Reading substitutions in a minibinder against PorC

The starting design is a 67-residue minibinder modelled against PorC, a pyruvate synthase subunit from Clostridia, possibly represented here by a single domain.

Target: MVVDETLLSAVDVTAGLKKEGAIVINSSKSPAELRPLLKGYEGRVCTIDAGKISEEELGKNFPNTPMLAAIVRVSGVIGEEEFIKDMEGSFKHKFASKPQVIEGNMRALKRSLEEVQVG

Starting binder: MKYLVIEIENGKQKPYWNEDGKKYPAKPKVRFKIKKLELELDVDKDSEADSRIIKFMLGDIPFALIF

Predicted complex (target, then binder):
């Protein structure tokens, strides 16, 4: 699933976020490239191409893990090493009989932390 | 354009559809857990949804996810 930039142009998705907030967008574009569509928003803009990462690492468009990685990077709600360890445990539980799926998810997770853009 | 917005306040979800600038009631849910963020969007299977917007707070800091 890829964000339609027409949505960003037509709708003020940043309403209520304030300068202290952040917006995380599933897009191949950088924060600088998207900010003109964000109605003058002055807070943090974070982008990650969750579709591409998930297609390349998992073989399917599954944006959830990349989007979570972006949230962790921007917010610091937990440490990134703790996040990786916690997610690995979750993947091992969810996909116990499928080690290649666990490995693909771990690649997607780590790649997401490396590729997330904050502007 | 039709998109789903889910605003999350104190663990309570307030979902609505926005279609061409007009808001309509919705009942979709997401699974969202503290310290183990799990985004699972259980939305209407209507293929006409263009995007999903989830608005939530981490502490006092507002966030929006667009995907």
């Amino acid at each position: 699933m890829v964000v339609d930039e027409t949505l960003l142009s037509a709708v003020d998705v940043t309403a209520g976020l304030k300068k202290e907030g952040a917006i995380v967008i599933n897009s191949s574009k950088s924060p600088a490239e998207l900010r003109p569509l964000l109605k003058g928003y002055e807070g943090r803009v974070c982008t990650i191409d969750a579709g591409k990462i998930s297609e390349e690492e998992l073989g399917k468009n599954f944006p959830n893990t990349p989007m979570l990685a972006a949230i962790v990077r921007v917010s610091g709600v937990i440490g990134e090493e703790e996040f990786i360890k916690d997610m690995e445990g979750s993947f091992k539980h969810k996909f116990a009989s499928k080690p290649q799926v666990i490995e693909g998810n771990m690649r997607a997770l780590k790649r997401s932390l490396e590729e997330v853009q904050v502007g | 354009m039709k998109y789903l917005v889910i605003e999350i306040e104190n663990g309570k979800q307030k979902p609505y559809w926005n279609e061409d600038g007009k808001k309509y009631p919705a009942k979709p849910k997401v699974r969202f857990k503290i310290k183990k963020l799990e985004l699972e969007l259980d939305v209407d299977k209507d293929s006409e949804a263009d995007s999903r917007i989830i608005k939530f707070m981490l502490g006092d800091i507002p966030f929006a996810l667009i995907f």

The binder's last strand, Pro62 to Phe67, pairs through backbone hydrogen bonds with target Ala22, Val24 and Asn26. Other binder residues lie against nearby helices and loops. Nothing here is measured: the structures are computed, and each effect on binding is a judgment drawn from a predicted interface. Every round is built on and compared with the baseline, the best design so far.

1. Q: What does Glu48Asp do in a binder loop? A: Predicted affinity is essentially unchanged. Neither acid makes steady contact with the target, so shortening the side chain probably has little to disturb. The baseline stands.

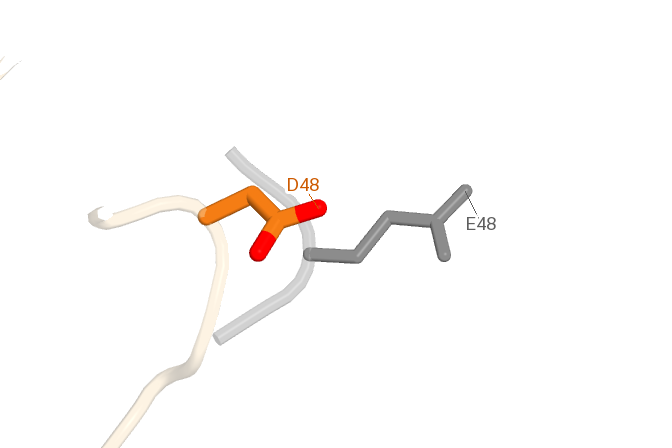
Glu48Asp, with no target residue close enough to draw; in close-ups the old side chain is gray, the new one orange and target residues blue. These views use one predicted model apiece and draw its polar contacts as dashes; a bond that most other predictions lack is treated as absent in the text.

2. Q: How about Phe63Ala, in the last strand? A: Predicted affinity decreases, and the binder keeps Phe63. The ring packs against target Ala22, Val74 and Ser75, whereas alanine only grazes target Leu17 and Ala22. Binder Pro62 also loses its backbone hydrogen bond. A methyl group seems too small to bridge the target's strand and helix.

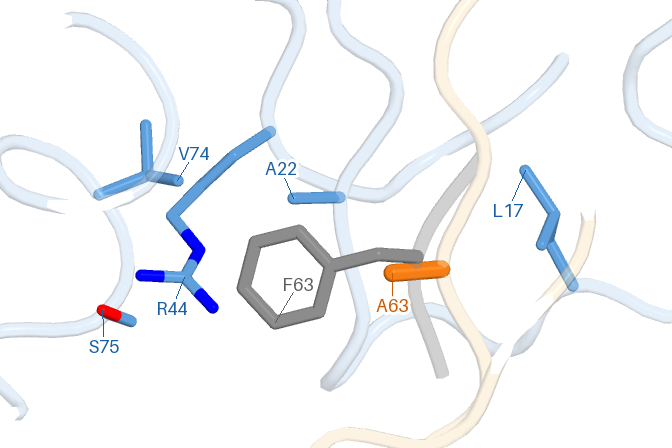
Phe63Ala with target Leu17, Ala22, Arg44, Val74 and Ser75.

3. Q: What comes of Glu38Asp/Ser51Ala/Ala64Val? A: The predicted effect is positive, and all three enter the baseline. Val64 keeps alanine's backbone bonds and its contact with target Leu17, and adds target Ile23. Asp38 gives up a salt bridge to target Lys94, while Ala51 just brushes target Leu7. Valine suits a strand and may fill this nonpolar space better, but no substitution can be credited separately.

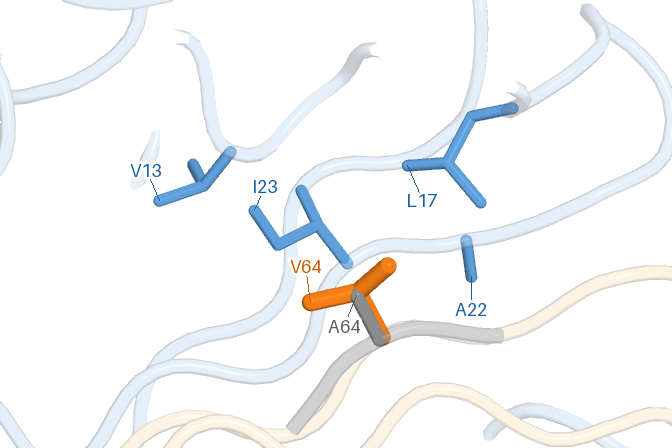
Ala64Val with target Val13, Leu17, Ala22 and Ile23.

4. Q: And Lys35Gln, which removes a charge from a binder strand? A: The predicted effect is neutral, so Lys35 stays. Lysine only skims target Asp86, and glutamine finds no steady partner. Those opposite charges apparently contribute little.

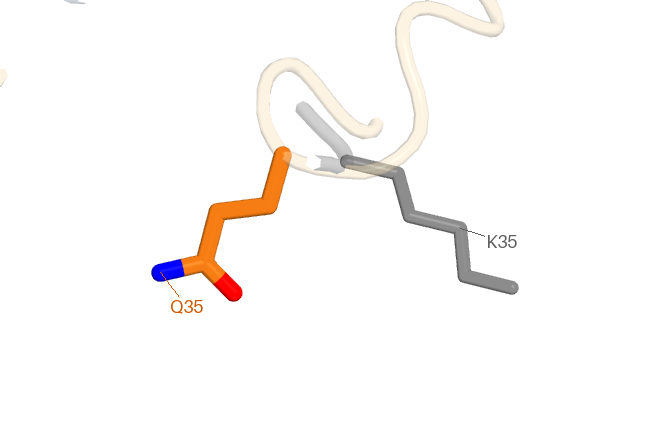
Lys35Gln, with no target residue near enough to draw.

5. Q: What happens with Phe67Asp at the binder's C-terminus? A: Predicted affinity decreases sharply, and the variant is dropped. Phenylalanine rests on target Asn26 and Met67; with aspartate, the complex cannot be modelled with confidence. A likely reason is that a short, charged group replaces nonpolar packing and is costly to shield from water.

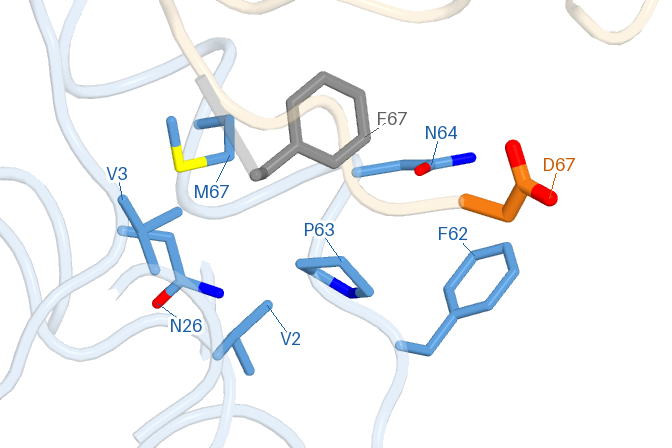
Phe67Asp laid onto the earlier pose, with target Val2, Val3, Asn26, Phe62, Pro63, Asn64 and Met67.

6. Q: Where does Lys55Arg, one base for another, take us? A: Predicted affinity holds level, and the baseline is retained. Lysine hardly reaches target Ala15, while arginine hydrogen-bonds to the backbone of target Val13 and Ala15. Exposed hydrogen bonds compete with water, which may explain the absence of a net gain.

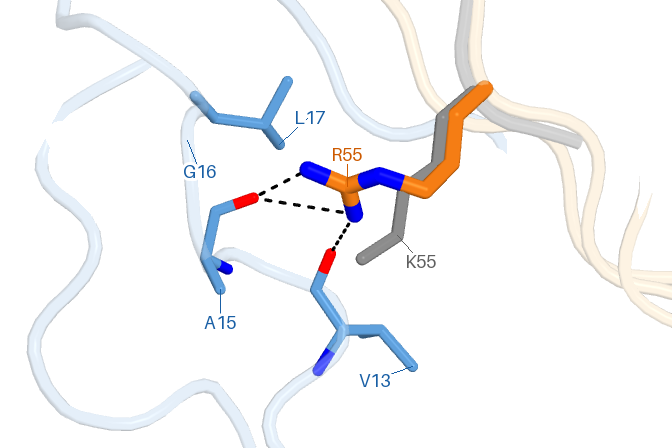
Lys55Arg with target Val13, Ala15, Gly16 and Leu17.

7. Q: How does Met1Phe/Leu39Phe/Pro62Asp fare? A: The predicted effect is negative, and none is kept. Phe1 settles on target Thr6 and Leu7, but Phe39 loses leucine's light touch on target Leu68. Asp62 retains the backbone bond to target Ala22 and trades packing on target Leu17 and Lys18 for a salt bridge with that lysine. The trade may be poor, though the three effects cannot be separated.

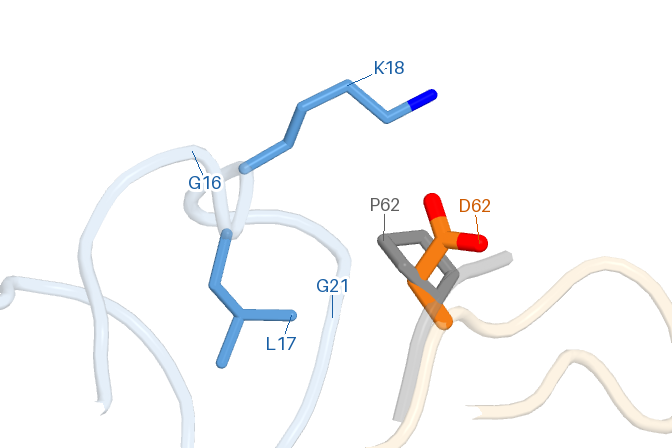
Pro62Asp with target Gly16, Leu17, Lys18 and Gly21.

8. Q: What follows from Ile53Gly, within a binder strand? A: Predicted affinity decreases steeply, so isoleucine remains. In this baseline it only grazes target Val13, and glycine makes no steady contact. So small a loss hardly explains the result. Isoleucine favors strands and glycine loosens them, so the binder's own fold may suffer.

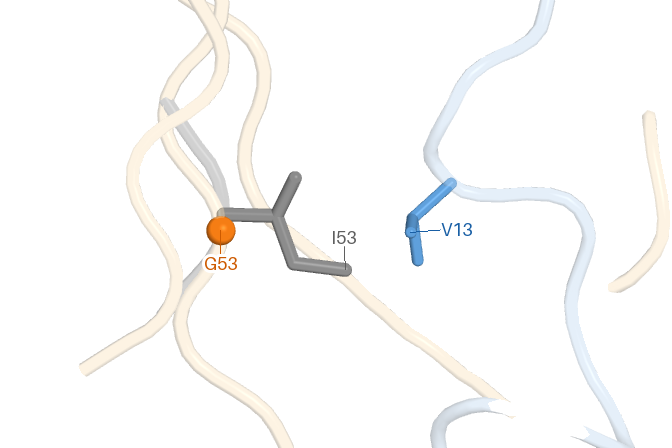
Ile53Gly with target Val13.

9. Q: What about Asp50Glu/Phe56Gln/Val64Phe? A: The predicted effect is strongly negative, and the set is discarded. No reliable placement of the binder emerges. In the baseline, Asp50 brushes target Val2, Phe56 lies on target Ile71, and Val64 fits against target Leu17 and Ile23. Glutamine may forfeit nonpolar packing, and a ring at 64 may crowd the paired strands, but neither is isolated here.

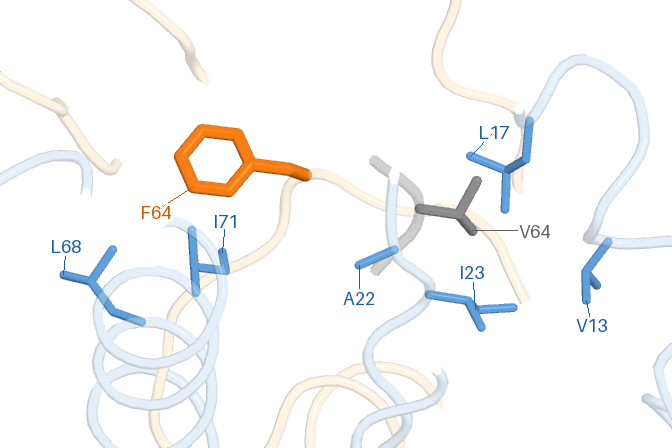
Val64Phe laid onto the earlier pose, with target Val13, Leu17, Ala22, Ile23, Leu68 and Ile71.

10. Q: How does the design respond to Asp42Ser, in a binder strand? A: There is no appreciable predicted effect, and Asp42 stays. Both residues make only glancing contact with target Asn64, so the charge seems dispensable.

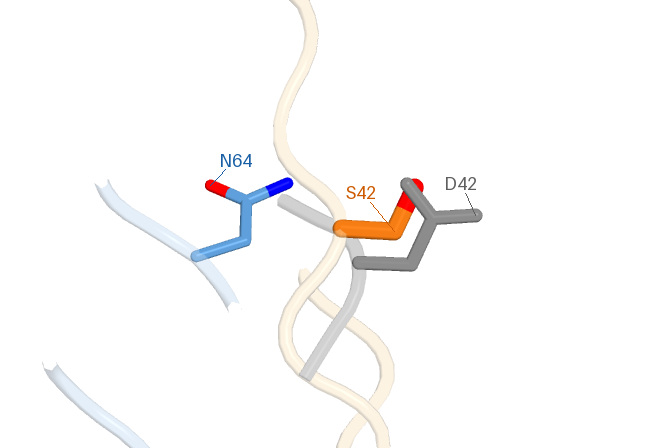
Asp42Ser with target Asn64.

11. Q: What does reversing a loop charge with Lys36Glu do? A: Predicted affinity stays about the same, as does the baseline. Lysine packs on target Glu82 and Asp86 and forms a salt bridge with Glu82; glutamate merely brushes target Ile78. The flexible loop may accommodate the reversal, and the bridge appears to be worth little.

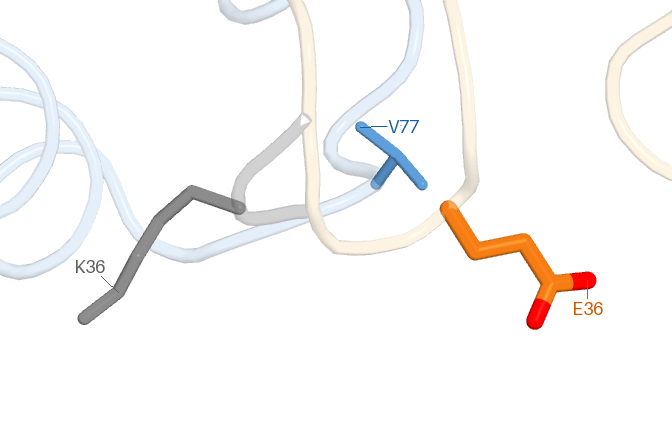
Lys36Glu with target Val77, the old binder laid onto the new pose.

12. Q: What results from Asp50Phe/Leu58Ile/Phe67Met? A: The predicted effect is neutral, and the set is not adopted. Phe50 has no steady target contact, while Ile58 turns a light touch on target Val77 into packing. Met67 lies on target Pro63 and Met67, and its backbone hydrogen-bonds to target Asn26. Given round 5, position 67 may need nonpolar bulk more than a ring, although the accompanying substitutions could mask a cost.

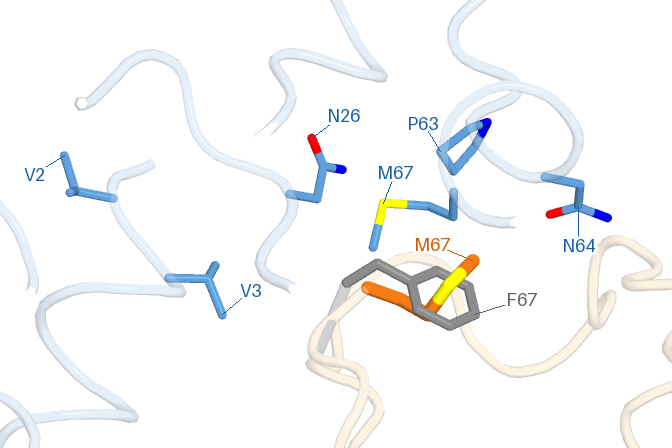
Phe67Met with target Val2, Val3, Asn26, Pro63, Asn64 and Met67.

13. Q: What does Met1Pro do at the binder's N-terminus? A: Predicted affinity increases, and Pro1 joins the baseline. Methionine only grazes target Thr6, whereas proline packs against it. Binder Val5 also gains contact with target Val11, and binder Asn18 hydrogen-bonds to the backbone of target Ala10. The compact, rigid ring may help seat this edge of the binder.

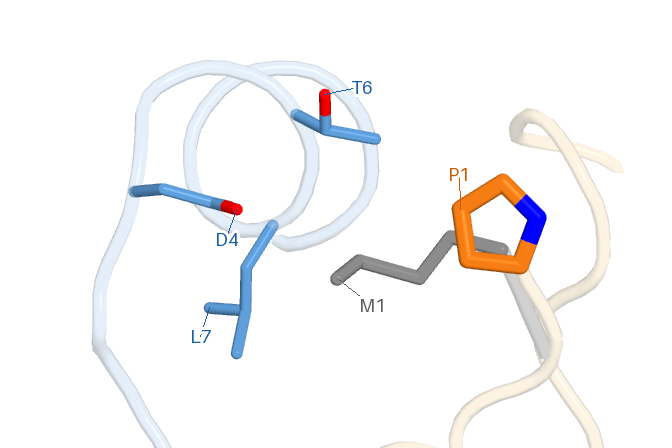
Met1Pro with target Asp4, Thr6 and Leu7.

14. Q: And Asp50Phe by itself? A: Predicted affinity decreases greatly, so Asp50 stays. Aspartate has just a faint contact with target Met1, yet the variant has no dependable modelled pose. The contacts do not explain this. The same substitution is tolerated in round 12, with other substitutions and before Pro1, so its effect appears to depend on context.

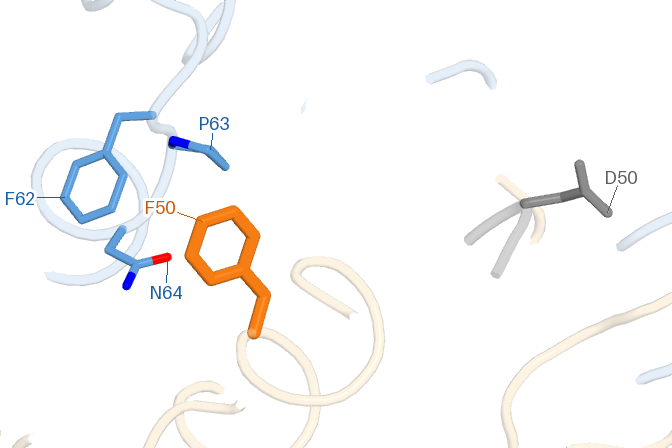
Asp50Phe laid onto the earlier pose, with target Phe62, Pro63 and Asn64.

15. Q: How does Pro62Met fare at the start of the last strand? A: The predicted effect is negative, and proline is retained. Methionine keeps the contact with target Leu17 and the backbone bond to target Ala22, but loses target Gly21. Binder Pro1 and Tyr3 lose contacts too. Proline's constrained shape may help position the strand, which would also fit round 7.

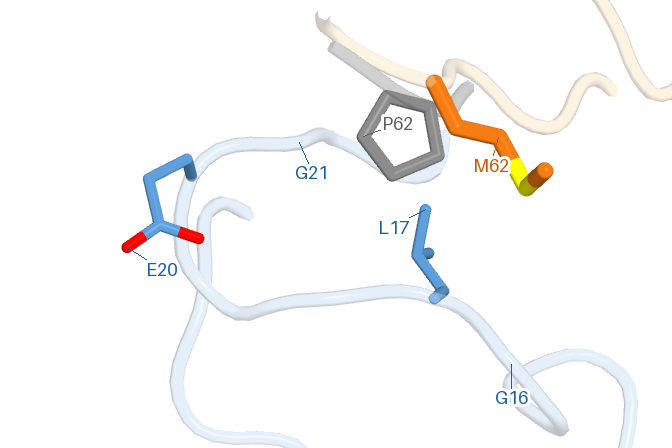
Pro62Met with target Gly16, Leu17, Glu20 and Gly21.

16. Q: What happens with Leu37Gly, in a binder loop? A: Predicted affinity increases, and Gly37 is carried forward. Leucine packs on target Ile78 and Phe83, while glycine only skims target Ile78 and Asp86. Binder Leu39 now packs on that isoleucine and binder Ile61 on target Glu20, although binder Pro62 loses its backbone bond. Glycine may let the loop settle into a better overall fit.

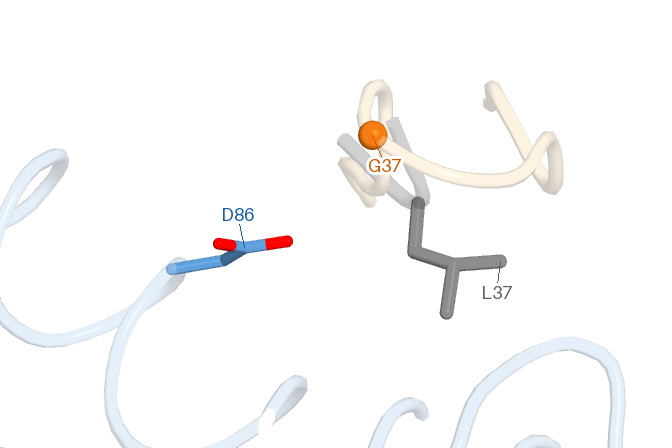
Leu37Gly with target Asp86, the old binder laid onto the new pose.

17. Q: What does Asp42Gln bring? A: Predicted affinity is effectively unchanged, so aspartate remains. In this baseline it forms a salt bridge with target Lys94; glutamine instead hydrogen-bonds to target Asn64. As round 10 also suggests, the position seems to accept various polar side chains.

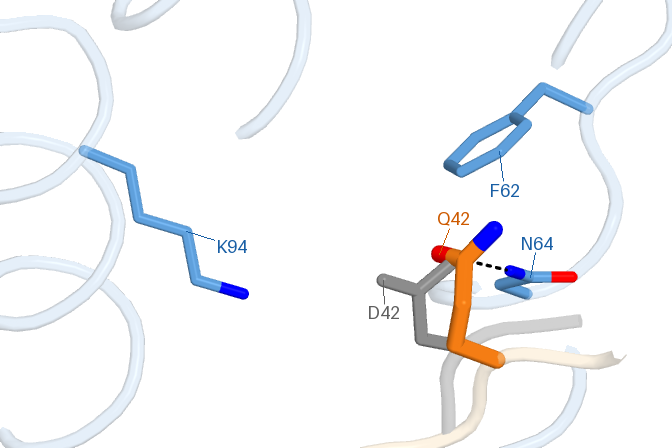
Asp42Gln with target Phe62, Asn64 and Lys94.

18. Q: How about Phe56Lys, within a binder strand? A: The predicted effect is strongly negative, and Phe56 stays. The ring lies against target Ile71, and with lysine the binder's placement becomes uncertain. A charged group probably suits this hydrophobic spot poorly, consistent with the polar replacement in round 9.

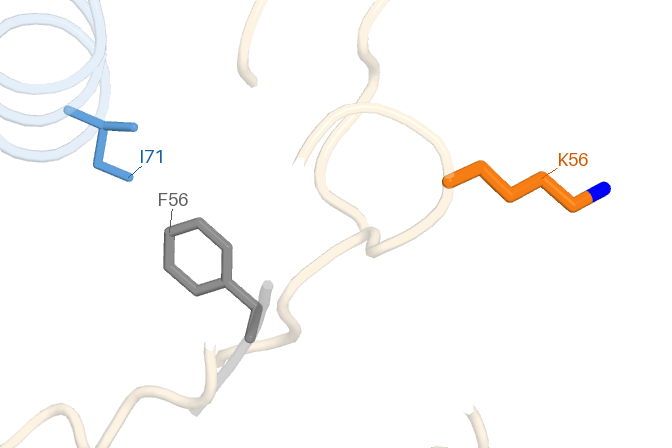
Phe56Lys laid onto the earlier pose, with target Ile71.

19. Q: What comes of Ile34Leu, an exchange of isomers in a binder strand? A: Predicted affinity shows no real shift, and the baseline stands. Leucine keeps the contact with target Ile71 but loses target Val77. Binder Phe56 also slips off that isoleucine, suggesting that round 18 reflects more than one lost contact.

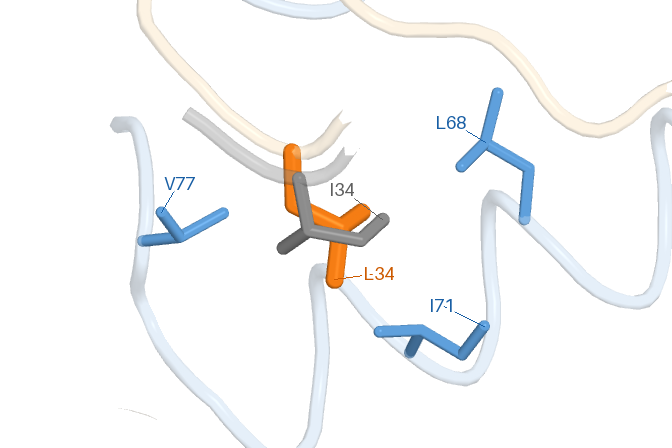
Ile34Leu with target Leu68, Ile71 and Val77.

The best design overall comes from round 16 and carries Met1Pro/Leu37Gly/Glu38Asp/Ser51Ala/Ala64Val. Its interface is modelled with confidence, and its predicted affinity is far above that of the start.

Final binder: PKYLVIEIENGKQKPYWNEDGKKYPAKPKVRFKIKKGDLELDVDKDSEADARIIKFMLGDIPFVLIF

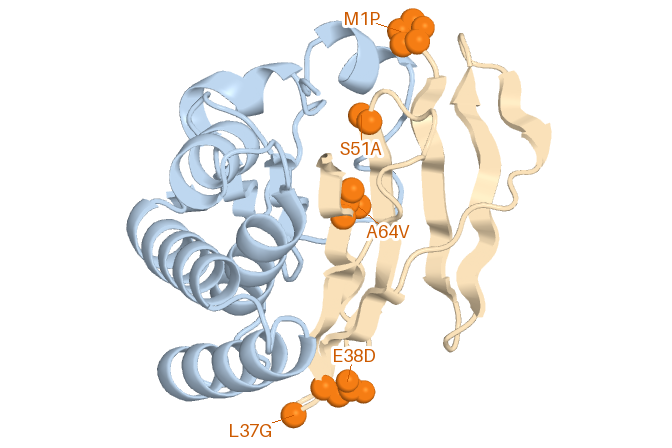
The final complex, with the target pale blue, the binder pale orange and side chains that differ from the start as orange spheres.

For this target, the predictions favor a binder strand that pairs with target Ala22 to Asn26 and carries nonpolar side chains on both faces. Binder Val64 and Ile66 cover target Val13 and Ile23, while binder Phe63, Leu65 and Phe67 reach the helices around target Met67, Ile71 and Val74. Position 63 appears to need bulk, and position 67 a large nonpolar residue. In the neighboring binder strand, Ile53 and Phe56 are worth preserving.

At the binder's edges, the predictions favor proline at 1 and 62 and glycine at 37. Charges at binder positions 35, 36, 42 and 48 seem to matter little, and extra polar contacts bring no clear predicted gain. The changes to avoid are charged replacements for Phe56 or Phe67, alanine at 63, glycine at 53, methionine at 62 and, on its own, phenylalanine at 50.